# An antibody Fv against a bacterial high-potential iron-sulfur protein

A lone histidine, set in a loop beside a leucine, is the most distinctive residue of this site on a bacterial high-potential iron-sulfur protein. The site also includes nonpolar side chains, an arginine-rich helix and a tail rich in proline and lysine.

Target: MTDETSRRNVLRAGLGMLAGALIPARALAQQKIAQKLVQYQEKPKGPQECDNCLHFVPPASCKMVDGKINPKGWCQLYAPKPKS

Starting Fv: VH: QVQLQQSGTELMRPGASVKISCKAFGYTFIIFGMNWMKQRPGQGLDWIGYIFPYNRDTTNNRKFKGKATLTVDRSSSTAYMELSSLTSEDSAVYYCAREKPSFRNLDYWGQGTLVTVSA VL: DIVLTQSPTYLAVSLGQRATISCRASESVIDDGIVFLHWYQQKPGQPPKLLIYRADDLESGIPARFSGSGSRTDFTLTINPVETDDVATYYCQQALGDQSTFGSGTKLEIK

The two are predicted to dock like this:
Amino acid sequence: MTDETSRRNVLRAGLGMLAGALIPARALAQQKIAQKLVQYQEKPKGPQECDNCLHFVPPASCKMVDGKINPKGWCQLYAPKPKS
Amino acid sequence: QVQLQQSGTELMRPGASVKISCKAFGYTFIIFGMNWMKQRPGQGLDWIGYIFPYNRDTTNNRKFKGKATLTVDRSSSTAYMELSSLTSEDSAVYYCAREKPSFRNLDYWGQGTLVTVSA
Amino acid sequence: DIVLTQSPTYLAVSLGQRATISCRASESVIDDGIVFLHWYQQKPGQPPKLLIYRADDLESGIPARFSGSGSRTDFTLTINPVETDDVATYYCQQALGDQSTFGSGTKLEIK
Repeated sequence: MTDETSRRNVLRAGLGMLAGALIPARALAQQKIAQKLVQYQEKPKGPQECDNCLHFVPPASCKMVDGKINPKGWCQLYAPKPKS
Repeated sequence: QVQLQQSGTELMRPGASVKISCKAFGYTFIIFGMNWMKQRPGQGLDWIGYIFPYNRDTTNNRKFKGKATLTVDRSSSTAYMELSSLTSEDSAVYYCAREKPSFRNLDYWGQGTLVTVSA
Repeated sequence: DIVLTQSPTYLAVSLGQRATISCRASESVIDDGIVFLHWYQQKPGQPPKLLIYRADDLESGIPARFSGSGSRTDFTLTINPVETDDVATYYCQQALGDQSTFGSGTKLEIK
């Protein structure tokens, strides 16, 4: 199931019914954000690093940030995984 | 080092408009949503709306439709809220707050801007 | 809109004891395993400060005596032990959907 953050952010373009005032669709893959924009770094920030981030996709990618990423890296969009 | 610095106190007359600013420091402005809240003296918090600076997409609380207009200046990392047709009911402290993506929690808040509308 | 009902409105707790604050949502604030329920502390003359996000995740720099729990519609903020620095008003917030809302607040005092 696609990860949905809010109704404002998760509506698919194909589900929009009103021309000219369409709510931006979220369910389409958002264009990933360039590493420079999120101040991506190849080093952790304290205990925070990509391999313990919610957005990490093993072995070396991210749901939010474009390109190959280091599992020991970090960026501004870091979010810890939920407690299990 | 993340900081939101709001503009100073506004003393206004009924019927006027006021535009308050929220300047962001220490992070990439365009990738975090900016929210605005109203708090009248001794009262709770009312969410006014948010703007996503990357694409300027906005969502307003229906209660504030026509009252508050949210804009940004991406080159100066500044968010603005304009309140129109001021009445004494608009007298409050207004806060901006940064919204984290994914969870939409408000992790950093501005110091607040007092708006006083004389009767 | 999702209505958040906080209880109690006023809470007096002895120093060193446990404080428990409830927030009930009129509908679920969970979507796809992500909880959109957050807790804030506000002292007089100050902006609110984030304490707990996603119901039970402690914000960096917040003392471990603050904790959160709950699911779907029923959430609890716990302060244990209560210290004098905790005298403040506490708000829950939901951010699910396009209309974010806050609870009406719970004022904590030391008795």

All structures and binding effects described here come from computed models of the complex, not from experiment. Numbering runs sequentially along each chain, and binder residues are marked heavy or light.

In the starting model, heavy T28 hydrogen-bonds to target Q76 and the backbone of L37, while heavy I31 rests against target I33, V38 and L77. CDR-H3 reaches the histidine, target H55, and the light chain meets the tail at target P80 and K83. Each mutant is compared with the working design, the best one up to that point.

## CDR-H2, CDR-H3 and the light-chain loops

With heavy T58F and light D57K, computed binding goes down. Heavy T58 has no persistent contact beforehand, and light D57 only grazes target K83. The mutant cannot be placed reliably on the target, so its contacts are unknown. A lysine near K83 could be repelled, but the two changes cannot be separated, and neither is kept.

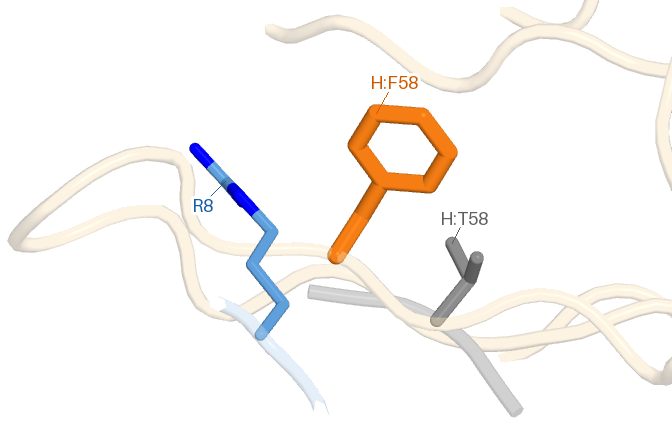
Heavy T58F near target R8, with the old side chain in gray, the new one in orange and target residues in blue. The close-ups each come from a single predicted structure, whose polar contacts are dashed; a bond that most other predictions lack is treated as absent in the text.

Heavy S102I with light F36L is predicted to destabilize the complex and is set aside. Heavy S102 hydrogen-bonds to target H55, whereas light F36 makes no lasting contact. The model finds no convincing arrangement for the mutant. Isoleucine lacks the serine hydroxyl, which suggests a cause without excluding the light-chain change.

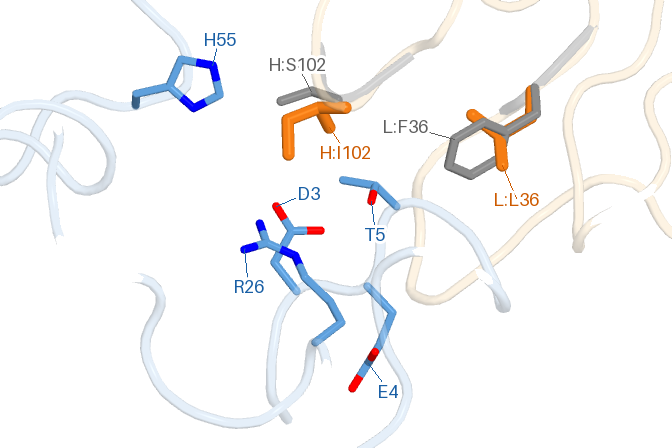
Heavy S102I and light F36L, laid onto the earlier design's pose, with target D3, E4, T5, R26 and H55.

Light D32N/F36P leaves computed binding about level and is not adopted. Neither CDR-L1 position holds the target before or after, although the Fv settles differently. Tolerance of proline at light 36 hints that heavy S102I was the costlier change in the previous mutant.

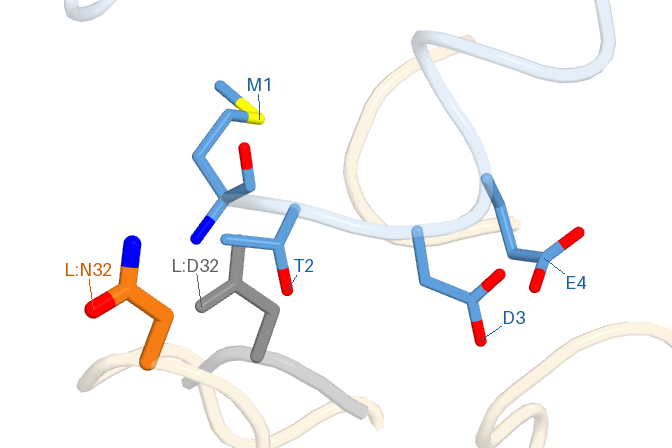
Light D32N beside target M1, T2, D3 and E4.

The heavy T58D/S102I mutant is less likely to bind, by the model, and is dropped. Heavy T58 has no regular contact to lose, but the hydroxyl that bonds to target H55 is removed again, and again no dependable complex emerges. Two setbacks sharing S102I suggest that a small polar residue suits this spot, though the change is never tested alone.

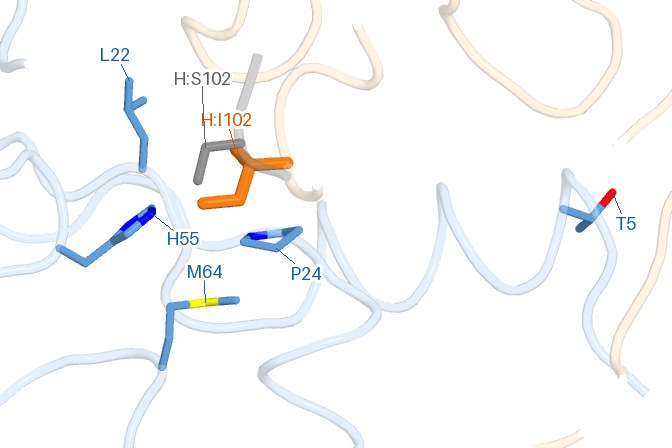
Heavy S102I with target T5, L22, P24, H55 and M64.

## The CDR-H2 flank

Heavy T58N makes little difference to predicted binding. The Fv moves somewhat, but asparagine engages the target no more than threonine does. This position appears to lie outside the interface, and the threonine stays.

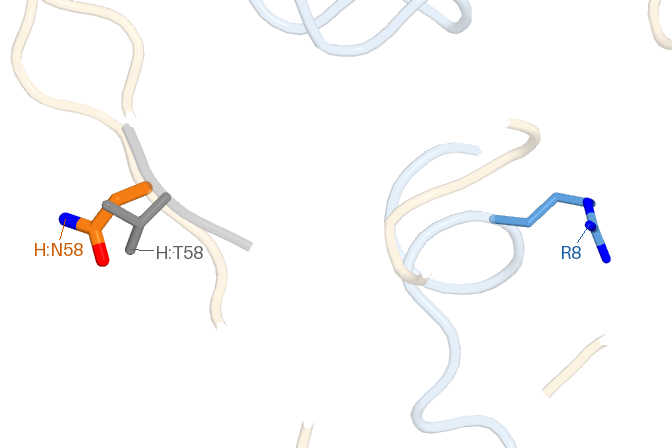
Heavy T58N near target R8.

Computed binding also holds steady with heavy T59E. The threonine has no stable partner, while the glutamate brushes target I23 and, in the altered arrangement, light D31 forms a salt bridge with target R12. These additions bring no net benefit, and the change is not retained.

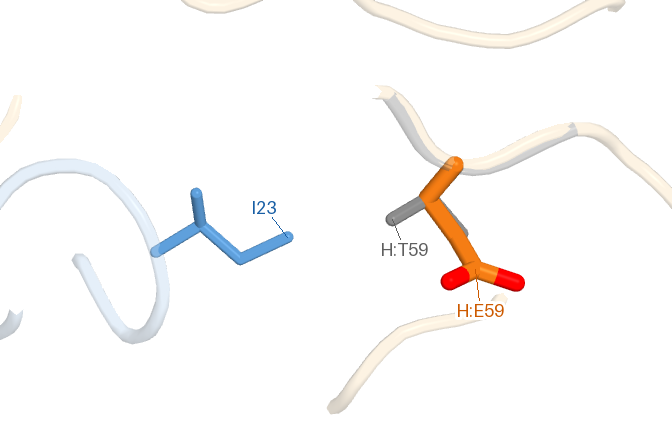
Heavy T59E beside target I23, with the old binder laid onto the new pose.

Heavy D57Q is predicted to be roughly neutral. The aspartate lies against target P24, whereas the glutamine only skims A25 as the Fv repositions. Neither the charge nor the P24 contact seems essential, and the working design is unchanged.

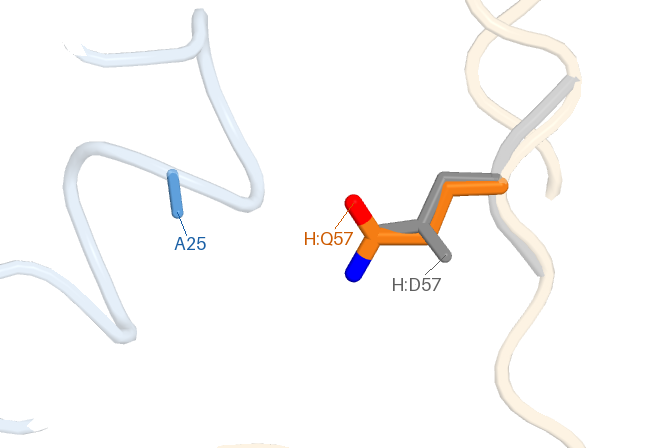
Heavy D57Q beside target A25, with the old binder laid onto the new pose.

With heavy T59D, the complex is about as likely to form, by the model. Unlike the threonine, the aspartate finds a partner, making a salt bridge with target R7. The binder shifts so that heavy E99 pairs with target R8, but heavy R104 also presses against that arginine. Repulsion may offset the new pairs, and exposed salt bridges often yield little because water competes for them. The starting sequence remains the working design.

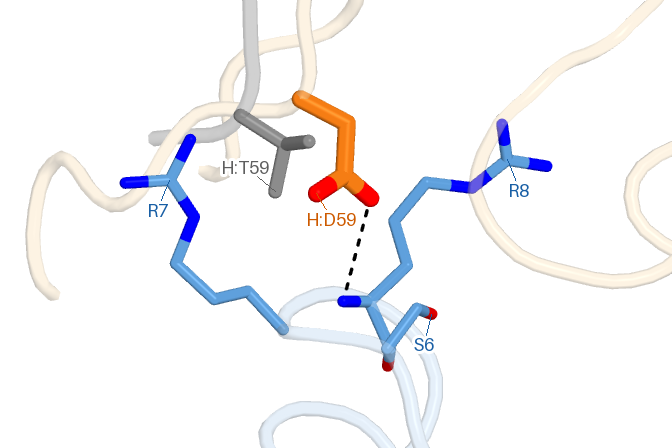
Heavy T59D with target S6, R7 and R8.

## The heavy-chain loops around target I33, M64 and A79

Heavy I31W/R104Q lowers computed binding and is discarded. Heavy I31 fits among target I33, V38 and L77, while heavy R104 has no consistent contact in the starting model. No trustworthy placement is found for the mutant. Tryptophan may be too bulky for this hydrophobic patch, although the loss of the arginine could contribute.

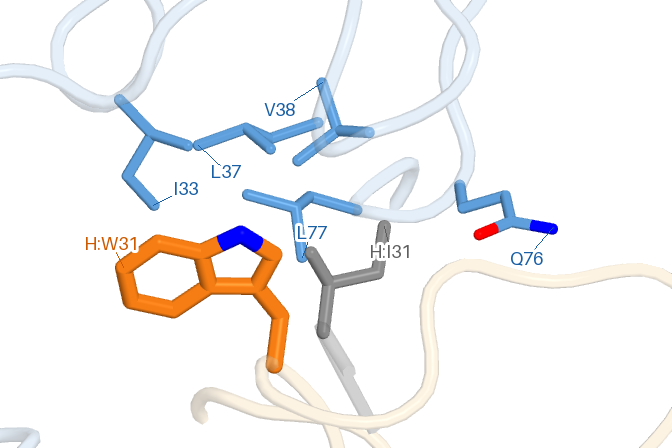
Heavy I31W with target I33, L37, V38, Q76 and L77.

Heavy Y54R/P101H raises computed binding and becomes the working design. At heavy 54, a tyrosine without a steady partner gives way to an arginine that lightly contacts target Q31, K32 and I33. At heavy 101, proline against target L77 becomes histidine against M64, and the Fv adjusts its position. Methionine packs well with aromatic rings, and removing proline may free the loop, but the gain cannot be assigned to either change alone.

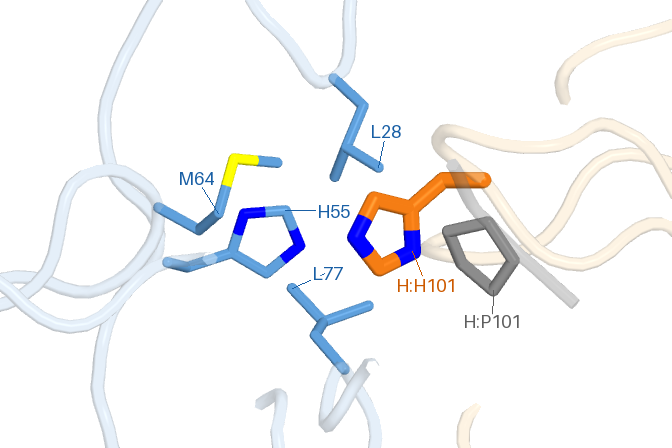
Heavy P101H with target L28, H55, M64 and L77.

On this background, heavy T58I has no clear effect on predicted binding and is not taken up. The binder's placement varies, yet both threonine and isoleucine remain clear of the target. Like asparagine earlier, the new side chain seems to have nothing to grip.

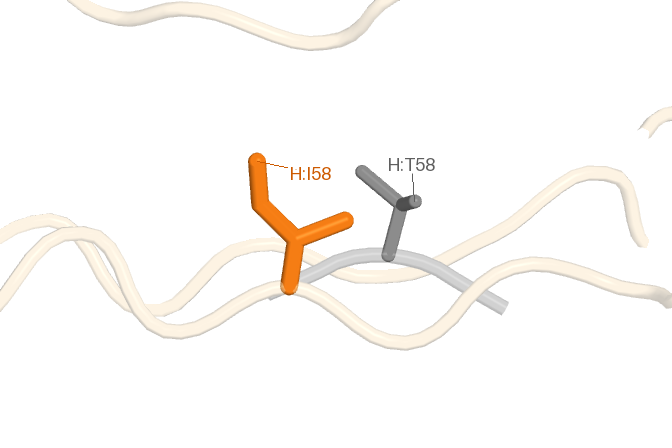
Heavy T58I, with no target residue close enough to be drawn.

Heavy T58I/F103I is predicted to stabilize the complex, and both changes are carried forward. Heavy 58 still makes no sustained contact. The phenylalanine at heavy 103 touches target L54 and A79, while the isoleucine keeps only A79, and heavy H101 gains a contact with target A27. Because T58I alone is neutral, F103I is the likely source of the gain. A smaller side chain may let CDR-H3 seat better, though its own contacts do not explain the result.

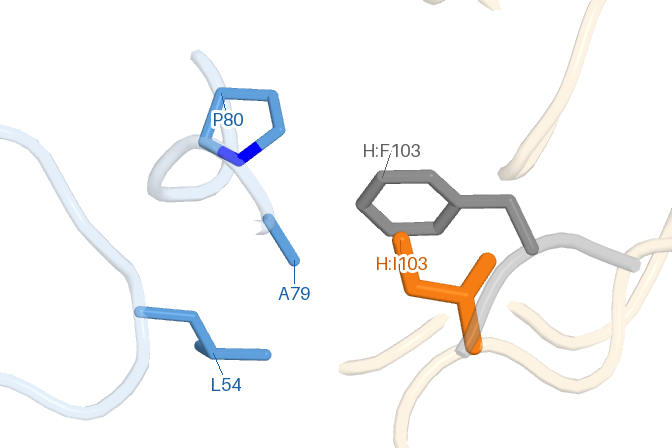
Heavy F103I with target L54, A79 and P80.

With heavy I31N, computed binding falls sharply, and the isoleucine is retained. Its packing with target I33, V38 and L77 gives way to a mutant that the model cannot dock with any certainty. Asparagine is similar in size but polar, and these side chains offer its amide no hydrogen-bond partner. This single change marks the patch as a probable anchor.

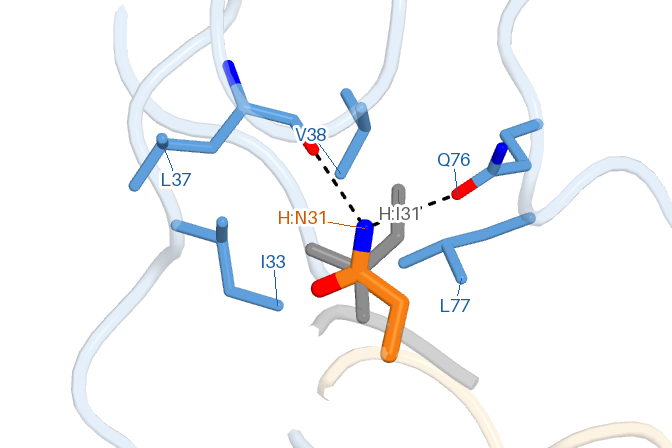
Heavy I31N with target I33, L37, V38, Q76 and L77.

## The target's tail and the rim of the hydrophobic patch

Light R54L/G97Y makes the Fv less likely to bind, by the model, and is not kept. Light R54 hydrogen-bonds to the backbone of target P80 and lies along P82, whereas leucine retains only a nonpolar contact with P80. Light G97 grazes target R7 and R26, and the tyrosine instead leans on R12.

As the Fv shifts, light D56 and D57 gain salt bridges with target K83. However, heavy T28 loses both hydrogen bonds to target Q76, and heavy E99 loses a salt bridge with target R26. The new charge pairs apparently fail to compensate, and either change could be responsible.

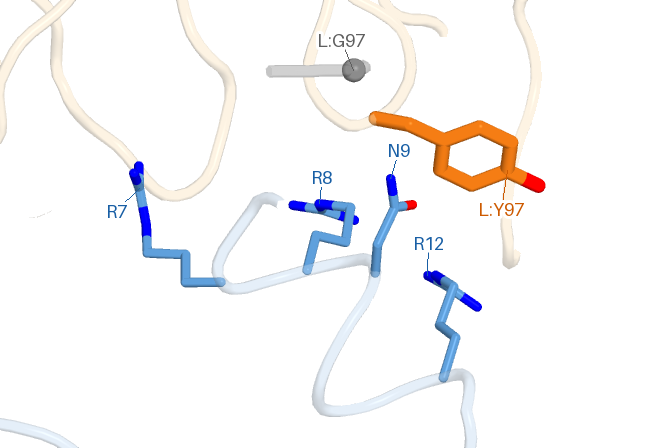
Light G97Y with target R7, R8, N9 and R12.

Heavy T28R/Y50R is predicted to destabilize the complex severely and is rejected. Heavy T28 packs against target L37 and hydrogen-bonds to its backbone and to Q76, while heavy Y50 lies against target R26. The mutant has no well-defined bound position. A long arginine probably cannot reproduce the threonine's short-range bonds, and the second arginine could repel R26, so both changes are suspect.

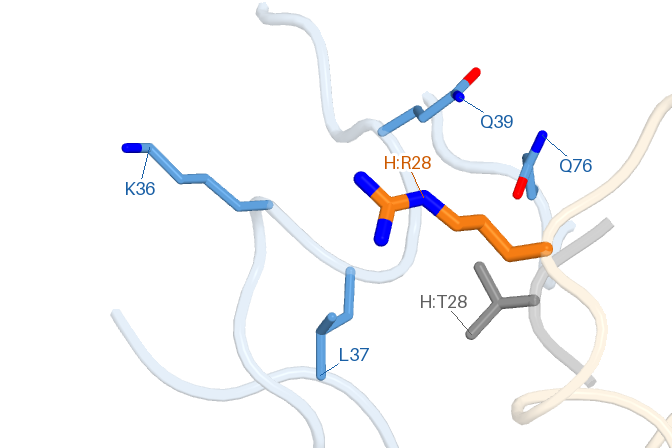
Heavy T28R with target K36, L37, Q39 and Q76.

Computed binding goes up with heavy F52Y, which joins the working design. The phenylalanine has no lasting contact, and the tyrosine just reaches target I33. The Fv resettles so that heavy R54 packs more fully against I33, while heavy H101 leaves target A27 and heavy R104 leaves target R26. Closer coverage of I33 and separation of two arginines may both help, so the hydroxyl's effect is plausibly indirect.

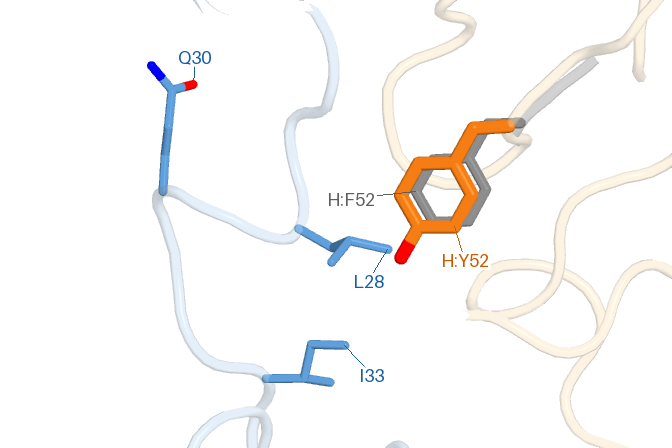
Heavy F52Y with target L28, Q30 and I33.

## The assembled interface

The best design overall carries heavy F52Y/Y54R/T58I/P101H/F103I and the original light chain. Its computed binding is far above that of the starting Fv, although the modelled interface is only moderately certain.

Final Fv: VH: QVQLQQSGTELMRPGASVKISCKAFGYTFIIFGMNWMKQRPGQGLDWIGYIYPRNRDITNNRKFKGKATLTVDRSSSTAYMELSSLTSEDSAVYYCAREKHSIRNLDYWGQGTLVTVSA VL: DIVLTQSPTYLAVSLGQRATISCRASESVIDDGIVFLHWYQQKPGQPPKLLIYRADDLESGIPARFSGSGSRTDFTLTINPVETDDVATYYCQQALGDQSTFGSGTKLEIK

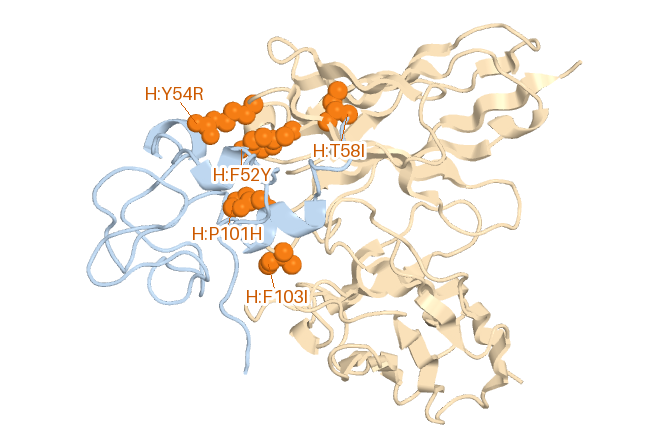
The final complex, with the target in pale blue, the binder in pale orange and side chains that differ from the start as orange spheres.

The predictions favor a medium-sized aliphatic residue at heavy 31, against target I33, L37, V38 and L77, with heavy Y52 and R54 at the I33 edge. In CDR-H3 they favor isoleucine over phenylalanine at heavy 103, beside target A79. Evidence from paired changes also supports histidine at heavy 101 against target M64, serine at heavy 102 for H55, threonine at heavy 28 for Q76 and the L37 backbone, and arginine at light 54 for the P80 backbone.

The clearest thing to avoid is a polar residue at heavy 31. A bulky one there, loss of those hydrogen bonds and added positive charge near the target's basic residues are also likely risks. Single changes at heavy 57 to 59 offer little predicted gain, even when they add salt bridges.